# Tuning a minibinder against agmatine deiminase

Target, agmatine deiminase from Hypocreales: MGNDSELHRRAEGAPHKATILGWPGLEGILKDYPDRLSLATEEVSKIARAIAQFEPVTVIVGDERFEEAEIYFADADMPFQIKVHRTEDFGPTFLVRKSEEDSSLVGLDLNFNGWGDKYATPTTVGLAGTFLRDLSIERVETSISAEGGALETDGDGTLLVTDISIVNDNRNPGKSRQEIEDELLRTLGVEKVIWIPGRDSADPTACHVDALARFARPGVVLLSKANEAVESDRTITYKAALKTLGSATDARGRPFEIIEIEEPGAELFSSEPFDNCTPVRSYVNHVLVEGAVILPQFGDPAHDAAAIGVVQRVFGNDRRIVPVLVEQLPLLGRGPHAAAQEIPMFP

Starting binder, 89 residues: MKLKKGEKYLALVFLYKGKEIVVEKAKVKVLKDLEVEEIEDDIFVVKVDDDEIEVEFEDEDDDYLYNLVDDDGDIDEVYVVLLEKIDDD

Computed backbone of the complex, before any changes:
Amino acid sequence: MGNDSELHRRAEGAPHKATILGWPGLEGILKDYPDRLSLATEEVSKIARAIAQFEPVTVIVGDERFEEAEIYFADADMPFQIKVHRTEDFGPTFLVRKSEEDSSLVGLDLNFNGWGDKYATPTTVGLAGTFLRDLSIERVETSISAEGGALETDGDGTLLVTDISIVNDNRNPGKSRQEIEDELLRTLGVEKVIWIPGRDSADPTACHVDALARFARPGVVLLSKANEAVESDRTITYKAALKTLGSATDARGRPFEIIEIEEPGAELFSSEPFDNCTPVRSYVNHVLVEGAVILPQFGDPAHDAAAIGVVQRVFGNDRRIVPVLVEQLPLLGRGPHAAAQEIPMFP
Amino acid sequence: MKLKKGEKYLALVFLYKGKEIVVEKAKVKVLKDLEVEEIEDDIFVVKVDDDEIEVEFEDEDDDYLYNLVDDDGDIDEVYVVLLEKIDDD
């Protein structure tokens, strides 16, 4: 009321103009593991094609692999276009700025700093603004640093976030939780932040909310249920999330309906972690696109099938379920949602 | 849980073909008694052979599943997720 320019992050399930998808690059440790890079590239490319059945995809890729990606997608006989865009950047969080007379698409620059400088390279730090400039999209600045996967909104005023993914000296030195909350309220246009206690572990990306809890719709949360025989950081985080969500209400005062999806058997991930990354083994790390859910499968047929059953029950006939088997991405601490960023449909 | 011969269900049918997974909603008829495992609350998953379940596609595009099961022997595994029991007519 009275604010002619108001920022708003829509729910991921709201209509899309397109999805941006990050093709694996030669930055960081993957340059030394060409077999892993090749497998991850194939998996991201399967996700791109799955999305392109339902909406346009922009695959972003660094200069060194740009021509390779163009060749890779040149035979796109898809219902929707797959474009390849050269950038050393990662995707911003897209918002809608509304006024009484007008609305516009803007991009929030979350000041990516390499997951708290753990994976920073010269090509990944501070470059979200370059991508937005290339597309002639207004850049919105913020004083906080975060990854897009750390922030989950229902599009109706409620934000889920784990505390350790953003309230830490690696990403936001010297900032209190309240200072960070105030900035999230301002930039995302949310009214209530629900802070989920995270477990302080060696790999804080394992506590990103997009691998823990996702909105199906306002008031309804899909929660990743840890599947480990003994207590671990994952079981503790799961129990904390269940308790927090079970006692909370959303921005509209609604209690949450919590729908759990049991993770695949932990033995699938018992090999030594790659570069100390905790595997992403969560079915909630899916991508919502126009008319579909791009749902990871991990190679545990019983749990893979059960996850589809739960998702079918939750989304009904509104969305087709598109399973994508991912074997390498989880071992790299990634999943389909970690590579993806929606561009909302703008009036 | 036990499935009895002659019972019908609305189901999701999983077809594993190498690294590809195809999921289709279908009506299934149990051809012989089966034991099934409950994975989630009221979600029952069973691995099946072609002589254990008869599949009838829900959405009228029945050529797709039959081609995958019938033609080439390319299907590695079939799983069925039971959604709802269907009463006999």

The site centers on a target helix running from Pro301 to Arg313, where small residues (Ala302, Ala305, Ala306, Gly309) sit beside Ile308 and Val310. Neighboring target strands supply Glu262, Gln297, Arg320, Pro323 and Leu325, and loops add Asn317 and Glu327. The binder covers this surface mainly with side chains from its β-strands.

All the structures here are models, and every outcome is predicted from them rather than measured. Each mutant is built on, and compared with, the best design so far, which I call the baseline. Changes always refer to the binder.

## 1. Lys19His

Predicted affinity is essentially unchanged, so the baseline stays. Lys19, in a binder loop, rests against target Leu325 and forms a salt bridge with Glu327. Histidine replaces these with a hydrogen bond to Glu327 and a backbone hydrogen bond to target Lys46, apparently an even trade.

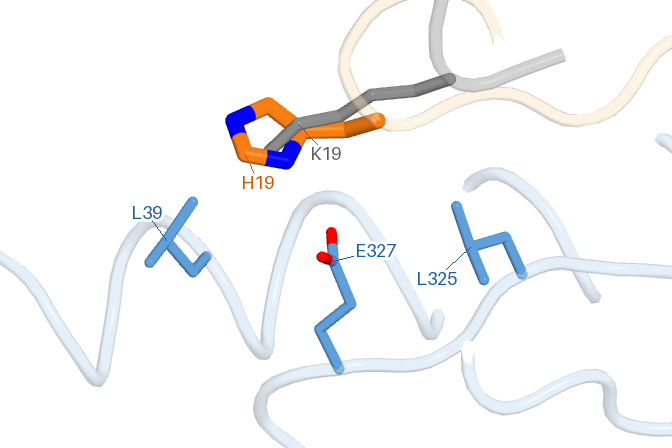
Lys19His, with the old side chain in gray, the new one in orange, and target Leu39, Leu325 and Glu327 in blue. Only one of the repeated predictions is pictured each time, with dashes for its possible hydrogen bonds; the description keeps to bonds found in a majority of the models.

## 2. Lys19Pro + Ile21Asp + Ile43Glu

The calculation strongly disfavors this mutant and finds no reliable binding pose. In the baseline, binder Ile21 on strand 3 covers target Gln297, Pro323 and Leu325, while Ile43 on strand 5 lies along the helix. Burying carboxylates at both spots is probably costly, and proline cannot keep the Glu327 salt bridge, but the three effects can't be separated.

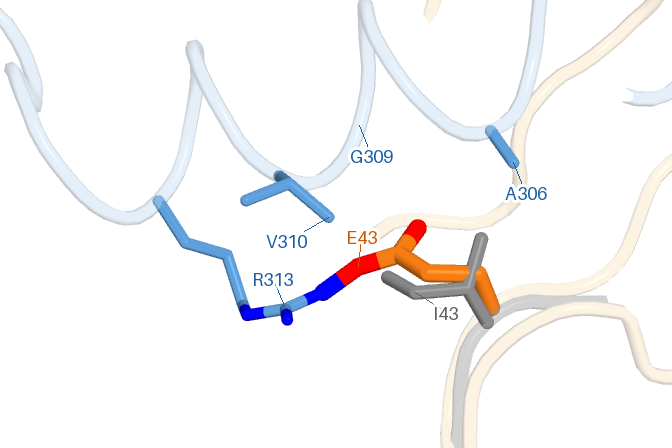
Ile43Glu with target Ala306, Gly309, Val310 and Arg313.

## 3. Tyr16Lys

Predicted affinity increases, and this becomes the baseline. Tyr16 on binder strand 2 leans on target Pro301, whereas lysine has no lasting partner. Elsewhere, binder Glu40 picks up target Ile261. The ring may have been an awkward fit, with a flexible, solvent-friendly side chain letting the sheet settle better.

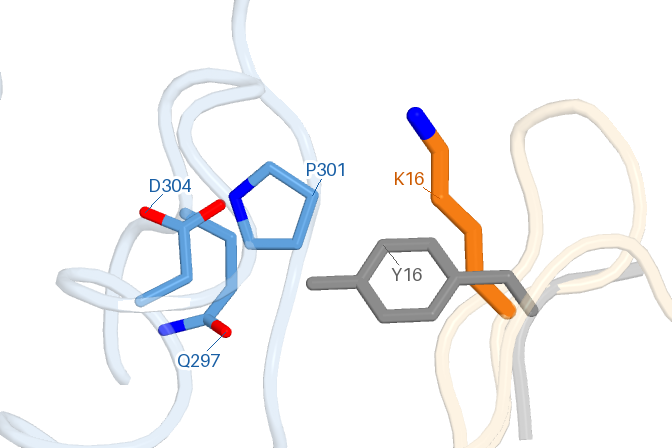
Tyr16Lys beside target Gln297, Pro301 and Asp304.

## 4. Ile43Val

By the model, this mutant is less likely to bind, so isoleucine stays. In the current baseline, Ile43 spans target Ala306, Gly309, Val310 and Arg313. Valine, one carbon smaller, keeps only Ala306 and Val310. Glycine leaves a hollow in a helix surface, and failing to reach Gly309 here plausibly contributes to the loss.

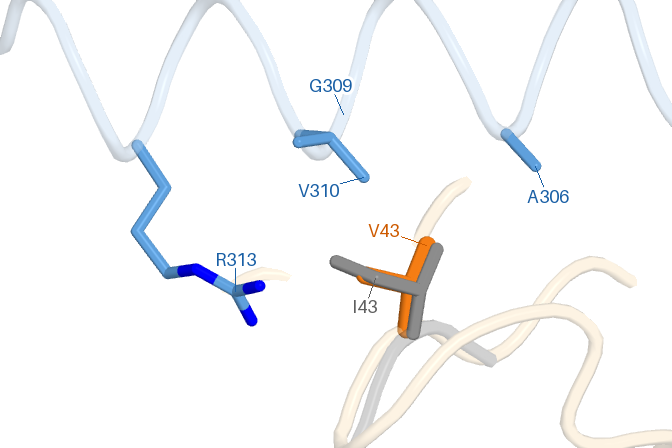
Ile43Val against target Ala306, Gly309, Val310 and Arg313.

## 5. Ile39Lys + Asp42Gly + Leu83Gln

This combination is favored by the calculation, and all three changes carry forward. On binder strand 4, Ile39 touches target His303 and Ala306, while the lysine lies against Ala302. Loop position 42 only grazes target Arg313 before and after, as position 83 on strand 7 does Gln312. Binder Leu12 also loses target Ile308. These contacts don't explain the gain, and no single change can take the credit.

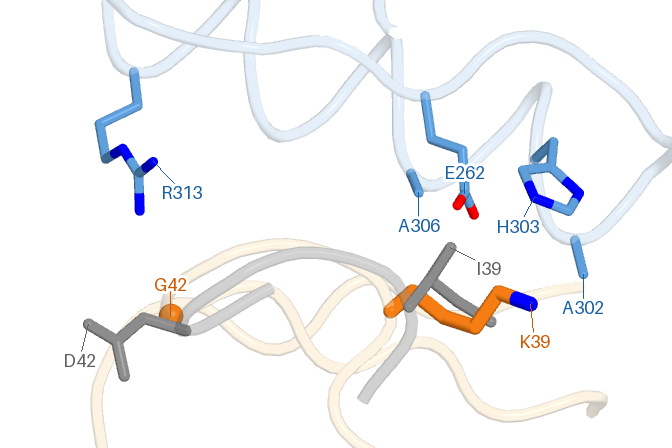
Ile39Lys + Asp42Gly with target Glu262, Ala302, His303, Ala306 and Arg313.

## 6. Leu12Arg + Phe14Ser + Asp41Gly

Predicted affinity decreases sharply, and no convincing complex emerges. On the baseline's strand 2, Leu12 meets target Gln312 and Phe14 covers Asp304, Ala305 and Ile308. Binder loop residue Asp41 makes a backbone hydrogen bond to target Arg313. Turning two hydrophobic neighbors polar may spoil the face that meets the helix, though the glycine could also loosen the loop.

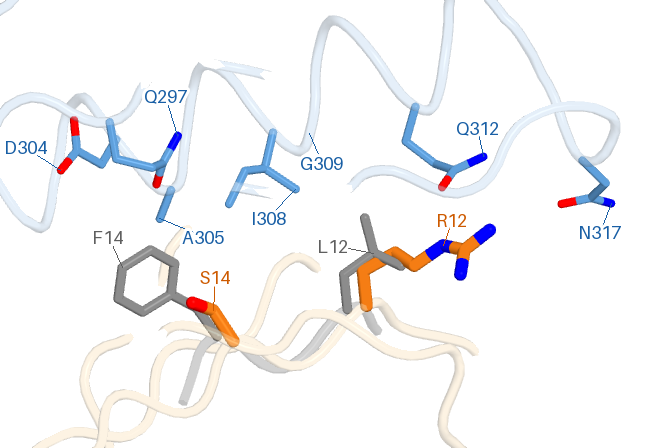
Leu12Arg + Phe14Ser with target Gln297, Asp304, Ala305, Ile308, Gly309, Gln312 and Asn317.

## 7. Lys16Phe

The model makes this mutant far less likely to bind, and Lys16 stays. Lysine only brushes target Leu325. Phenylalanine returns to target Pro301, while binder Glu77 loses its contact with that proline and binder Glu40 stops packing against Glu262. Both tyrosine and phenylalanine fare worse than lysine, which suggests that a ring here interferes with how the binder sits.

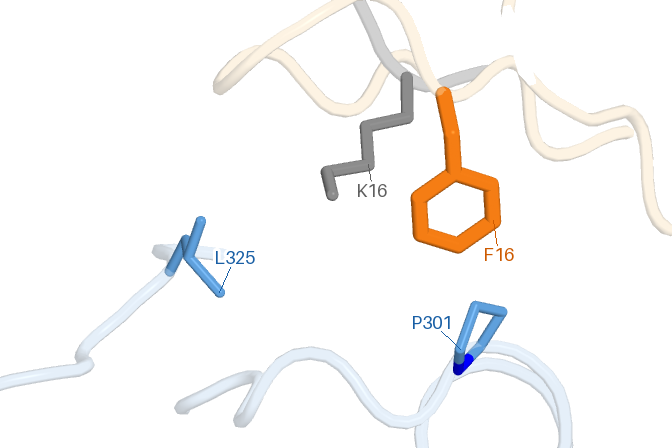
Lys16Phe near target Pro301 and Leu325.

## 8. Lys19Arg + Ile21Tyr + Val45Met

These changes are heavily disfavored by the calculation, leaving no trustworthy pose. Each enlarges a binder residue already in contact: Lys19 at target Leu325 and Glu327, Ile21 at Gln297 and Pro323, and Val45, on strand 5, at Ala305 and Ala306. Crowding is a reasonable guess, but it can't be pinned on one position.

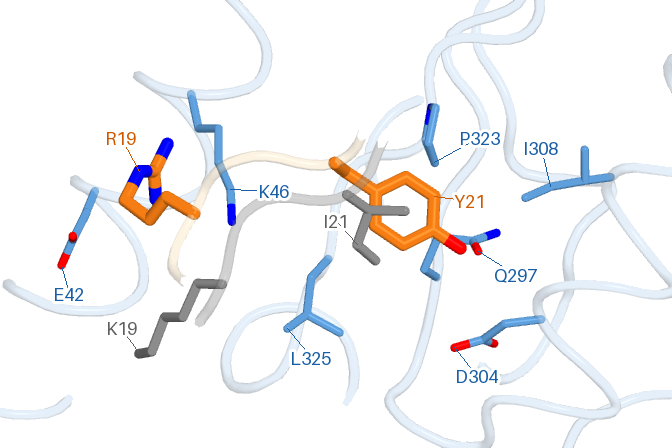
Lys19Arg + Ile21Tyr laid onto the earlier design's pose, with target Glu42, Lys46, Gln297, Asp304, Ile308, Pro323 and Leu325.

## 9. Leu12Ile + Ile43Leu + Glu77Phe

A large decrease in predicted affinity follows, and the binder's placement becomes uncertain. The first two changes look mild, but they move the branch points of side chains fitted against the target helix. The third puts a ring on strand 7, where Glu77 touches target Pro301. Shape mismatch at any of these spots could be responsible.

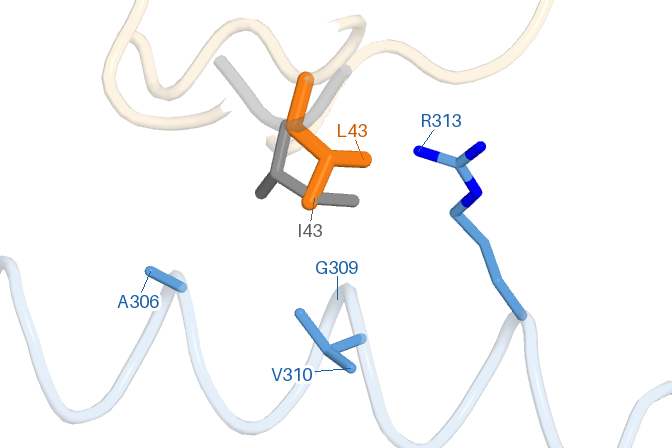
Ile43Leu with target Ala306, Gly309, Val310 and Arg313.

## 10. Ile43Thr

Binding becomes much less likely, by the model, with no dependable pose to inspect. Threonine keeps isoleucine's β-branch but is shorter and brings a hydroxyl to the nonpolar patch of target Ala306, Gly309 and Val310. The similarly sized valine costs less in mutant 4, so polarity probably adds to the penalty.

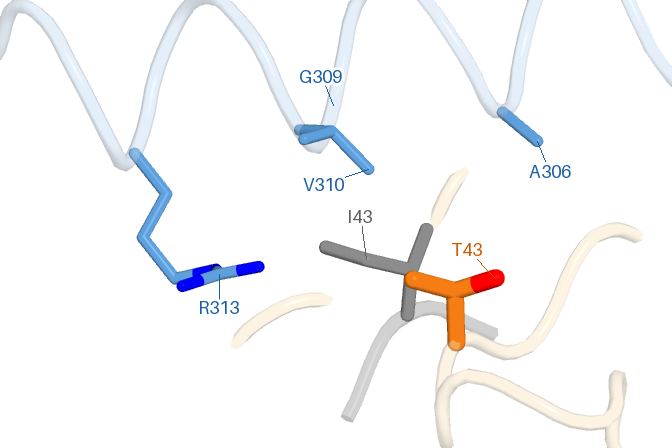
Ile43Thr beside target Ala306, Gly309, Val310 and Arg313.

## 11. Phe14Val

The calculation favors valine, which joins the baseline. Phenylalanine spreads across target Asp304, Ala305 and Ile308, while valine touches only Ile308. Packing of binder Glu40 against target Glu262 and of binder Glu77 against Pro301 also disappears, so the contacts alone don't account for the gain. Perhaps a compact residue with a strong β-strand preference sits more comfortably against the helix.

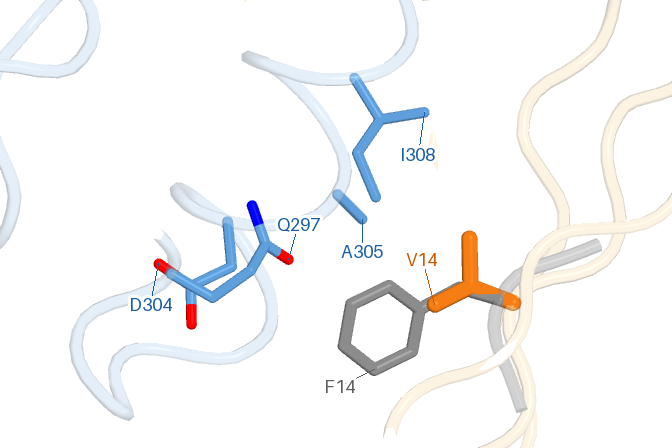
Phe14Val with target Gln297, Asp304, Ala305 and Ile308.

## 12. Ile21Tyr

Predicted affinity decreases, and Ile21 is retained. Tyrosine keeps the contacts with target Gln297 and Pro323, adds Leu325, and hydrogen-bonds to Asp304. That looks like an improvement on paper, but the cost of fitting the ring or stripping water from the polar groups may outweigh it.

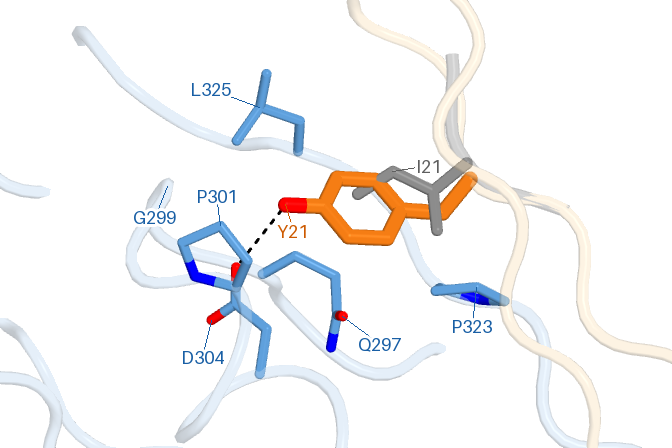
Ile21Tyr among target Gln297, Gly299, Pro301, Asp304, Pro323 and Leu325.

## 13. Ile43Asp

Aspartate is disfavored by the calculation and is not kept. It forms a salt bridge with target Arg313, which also gains a backbone hydrogen bond with binder Gln83. However, position 43 lets go of Ala306, Gly309 and Val310, and binder Glu40 loses both Val310 and its hydrogen bond to the backbone of target Glu262. The new ion pair seems unable to repay those losses.

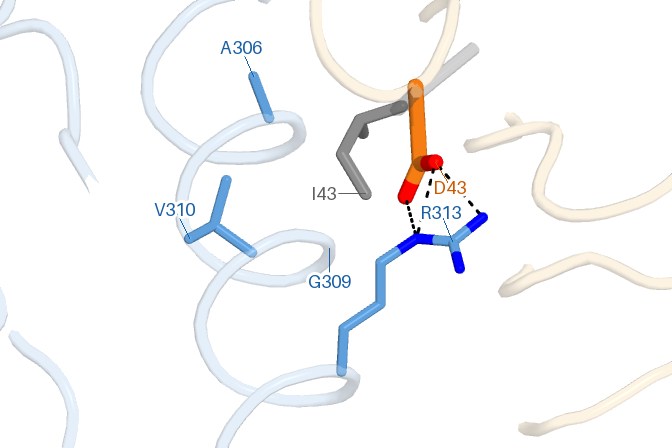
Ile43Asp with target Ala306, Gly309, Val310 and Arg313.

## 14. Tyr79Trp

This mutant is more likely to bind, by the model, and becomes the baseline. Tyr79 on binder strand 7 reaches only target Pro301, whereas tryptophan also covers Ala302 and Ala305. The broad indole likely suits this shallow, nonpolar end of the helix. Binder Lys39 also gains packing against target Ala302, and Glu40 against Ile261 and Glu262.

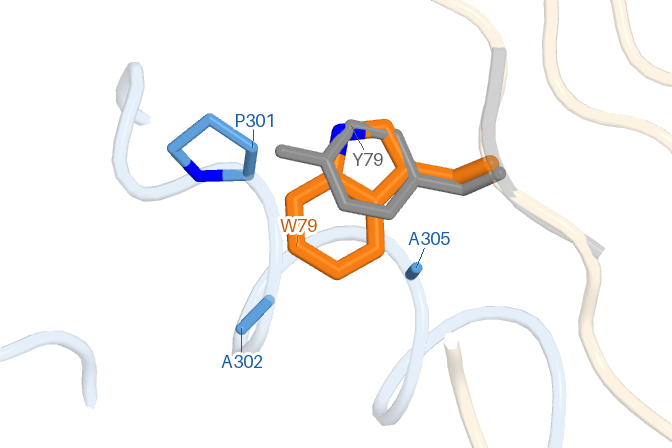
Tyr79Trp against target Pro301, Ala302 and Ala305.

## 15. Asp59Lys

The calculation has no real preference, so Asp59 stays. Neither residue at this binder loop position makes a persistent contact with the target, which probably explains why reversing the charge matters so little.

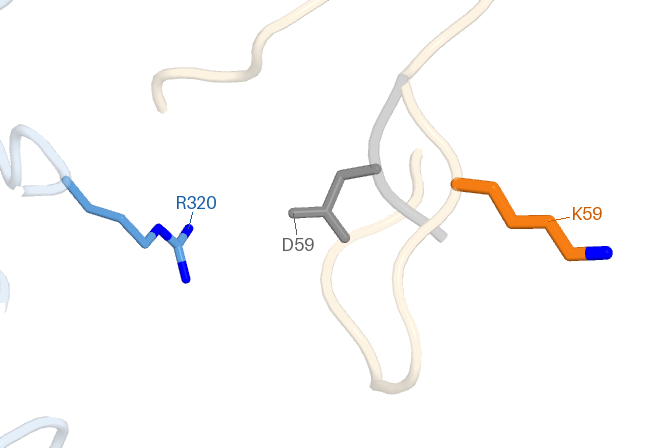
Asp59Lys with target Arg320.

## 16. Val45Phe

Predicted affinity decreases steeply, and valine remains. Val45 nestles against target Ala305 and Ala306, but phenylalanine leaves both for Ala302. Binder Lys39 loses Ala302, and Glu40 no longer packs against target Ile261 and Glu262. The ring appears too large for the gap and may prop the neighboring strand away.

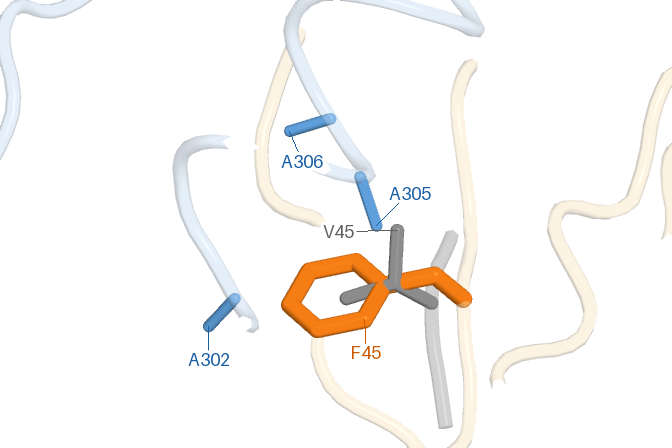
Val45Phe beside target Ala302, Ala305 and Ala306.

## 17. Ile43Val

On this baseline, valine leaves predicted affinity about level, and Ile43 is kept. Valine gives up target Arg313 but holds Ala306, Val310 and, unlike in mutant 4, Gly309. The intervening changes may let the shorter side chain reach the hollow, so a change's effect can depend on its background.

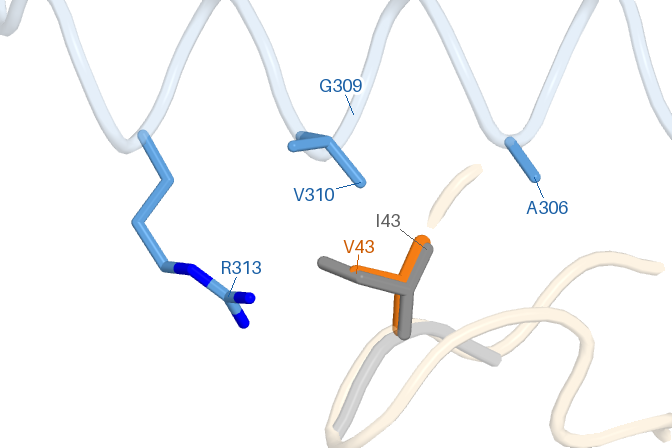
Ile43Val with target Ala306, Gly309, Val310 and Arg313.

## The resulting design

The best design overall is mutant 14, which carries Phe14Val + Tyr16Lys + Ile39Lys + Asp42Gly + Tyr79Trp + Leu83Gln. The calculation favors it over the start by a wide margin.

Final sequence: MKLKKGEKYLALVVLKKGKEIVVEKAKVKVLKDLEVEEKEDGIFVVKVDDDEIEVEFEDEDDDYLYNLVDDDGDIDEVWVVLQEKIDDD

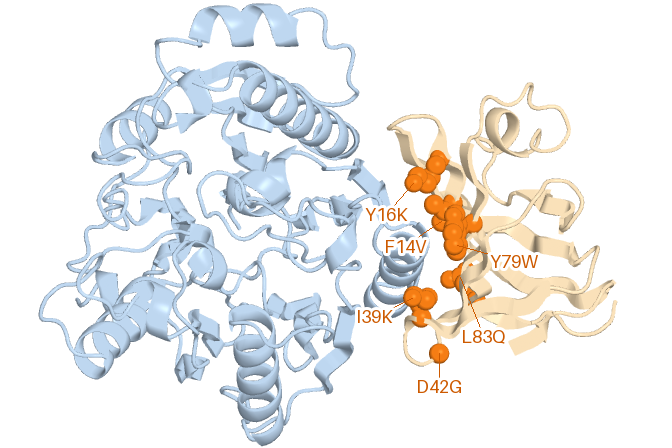
The whole final complex, with the target in pale blue, the binder in pale orange, and side chains that differ from the start as orange spheres.

## What this target wants from a binder

The predictions favor a sheet of compact aliphatic side chains across the target helix and its neighboring strands. Binder Ile43 covers the Gly309 hollow, with valine matching it in only one background. Val45 and Val81 meet the helix alanines, Val14 and Val23 meet Ile308, and Ile21 lies on Gln297 and Pro323. Near target Pro301, the model prefers tryptophan at binder position 79 and lysine at 16.

Polar contacts surround this core. Binder Lys19 pairs with target Glu327 (histidine does about as well), Glu24 with Arg320, Lys25 with Asn317, and Glu40 with the Glu262 backbone, while positions 41 and 42 make backbone hydrogen bonds to Arg313. Most of these are not tested individually.

The calculations argue against polar or acidic residues at binder position 43 and against the aromatic rings tried at 14, 16, 21 and 45. Across the series, they appear to reward a close fit more than extra contacts.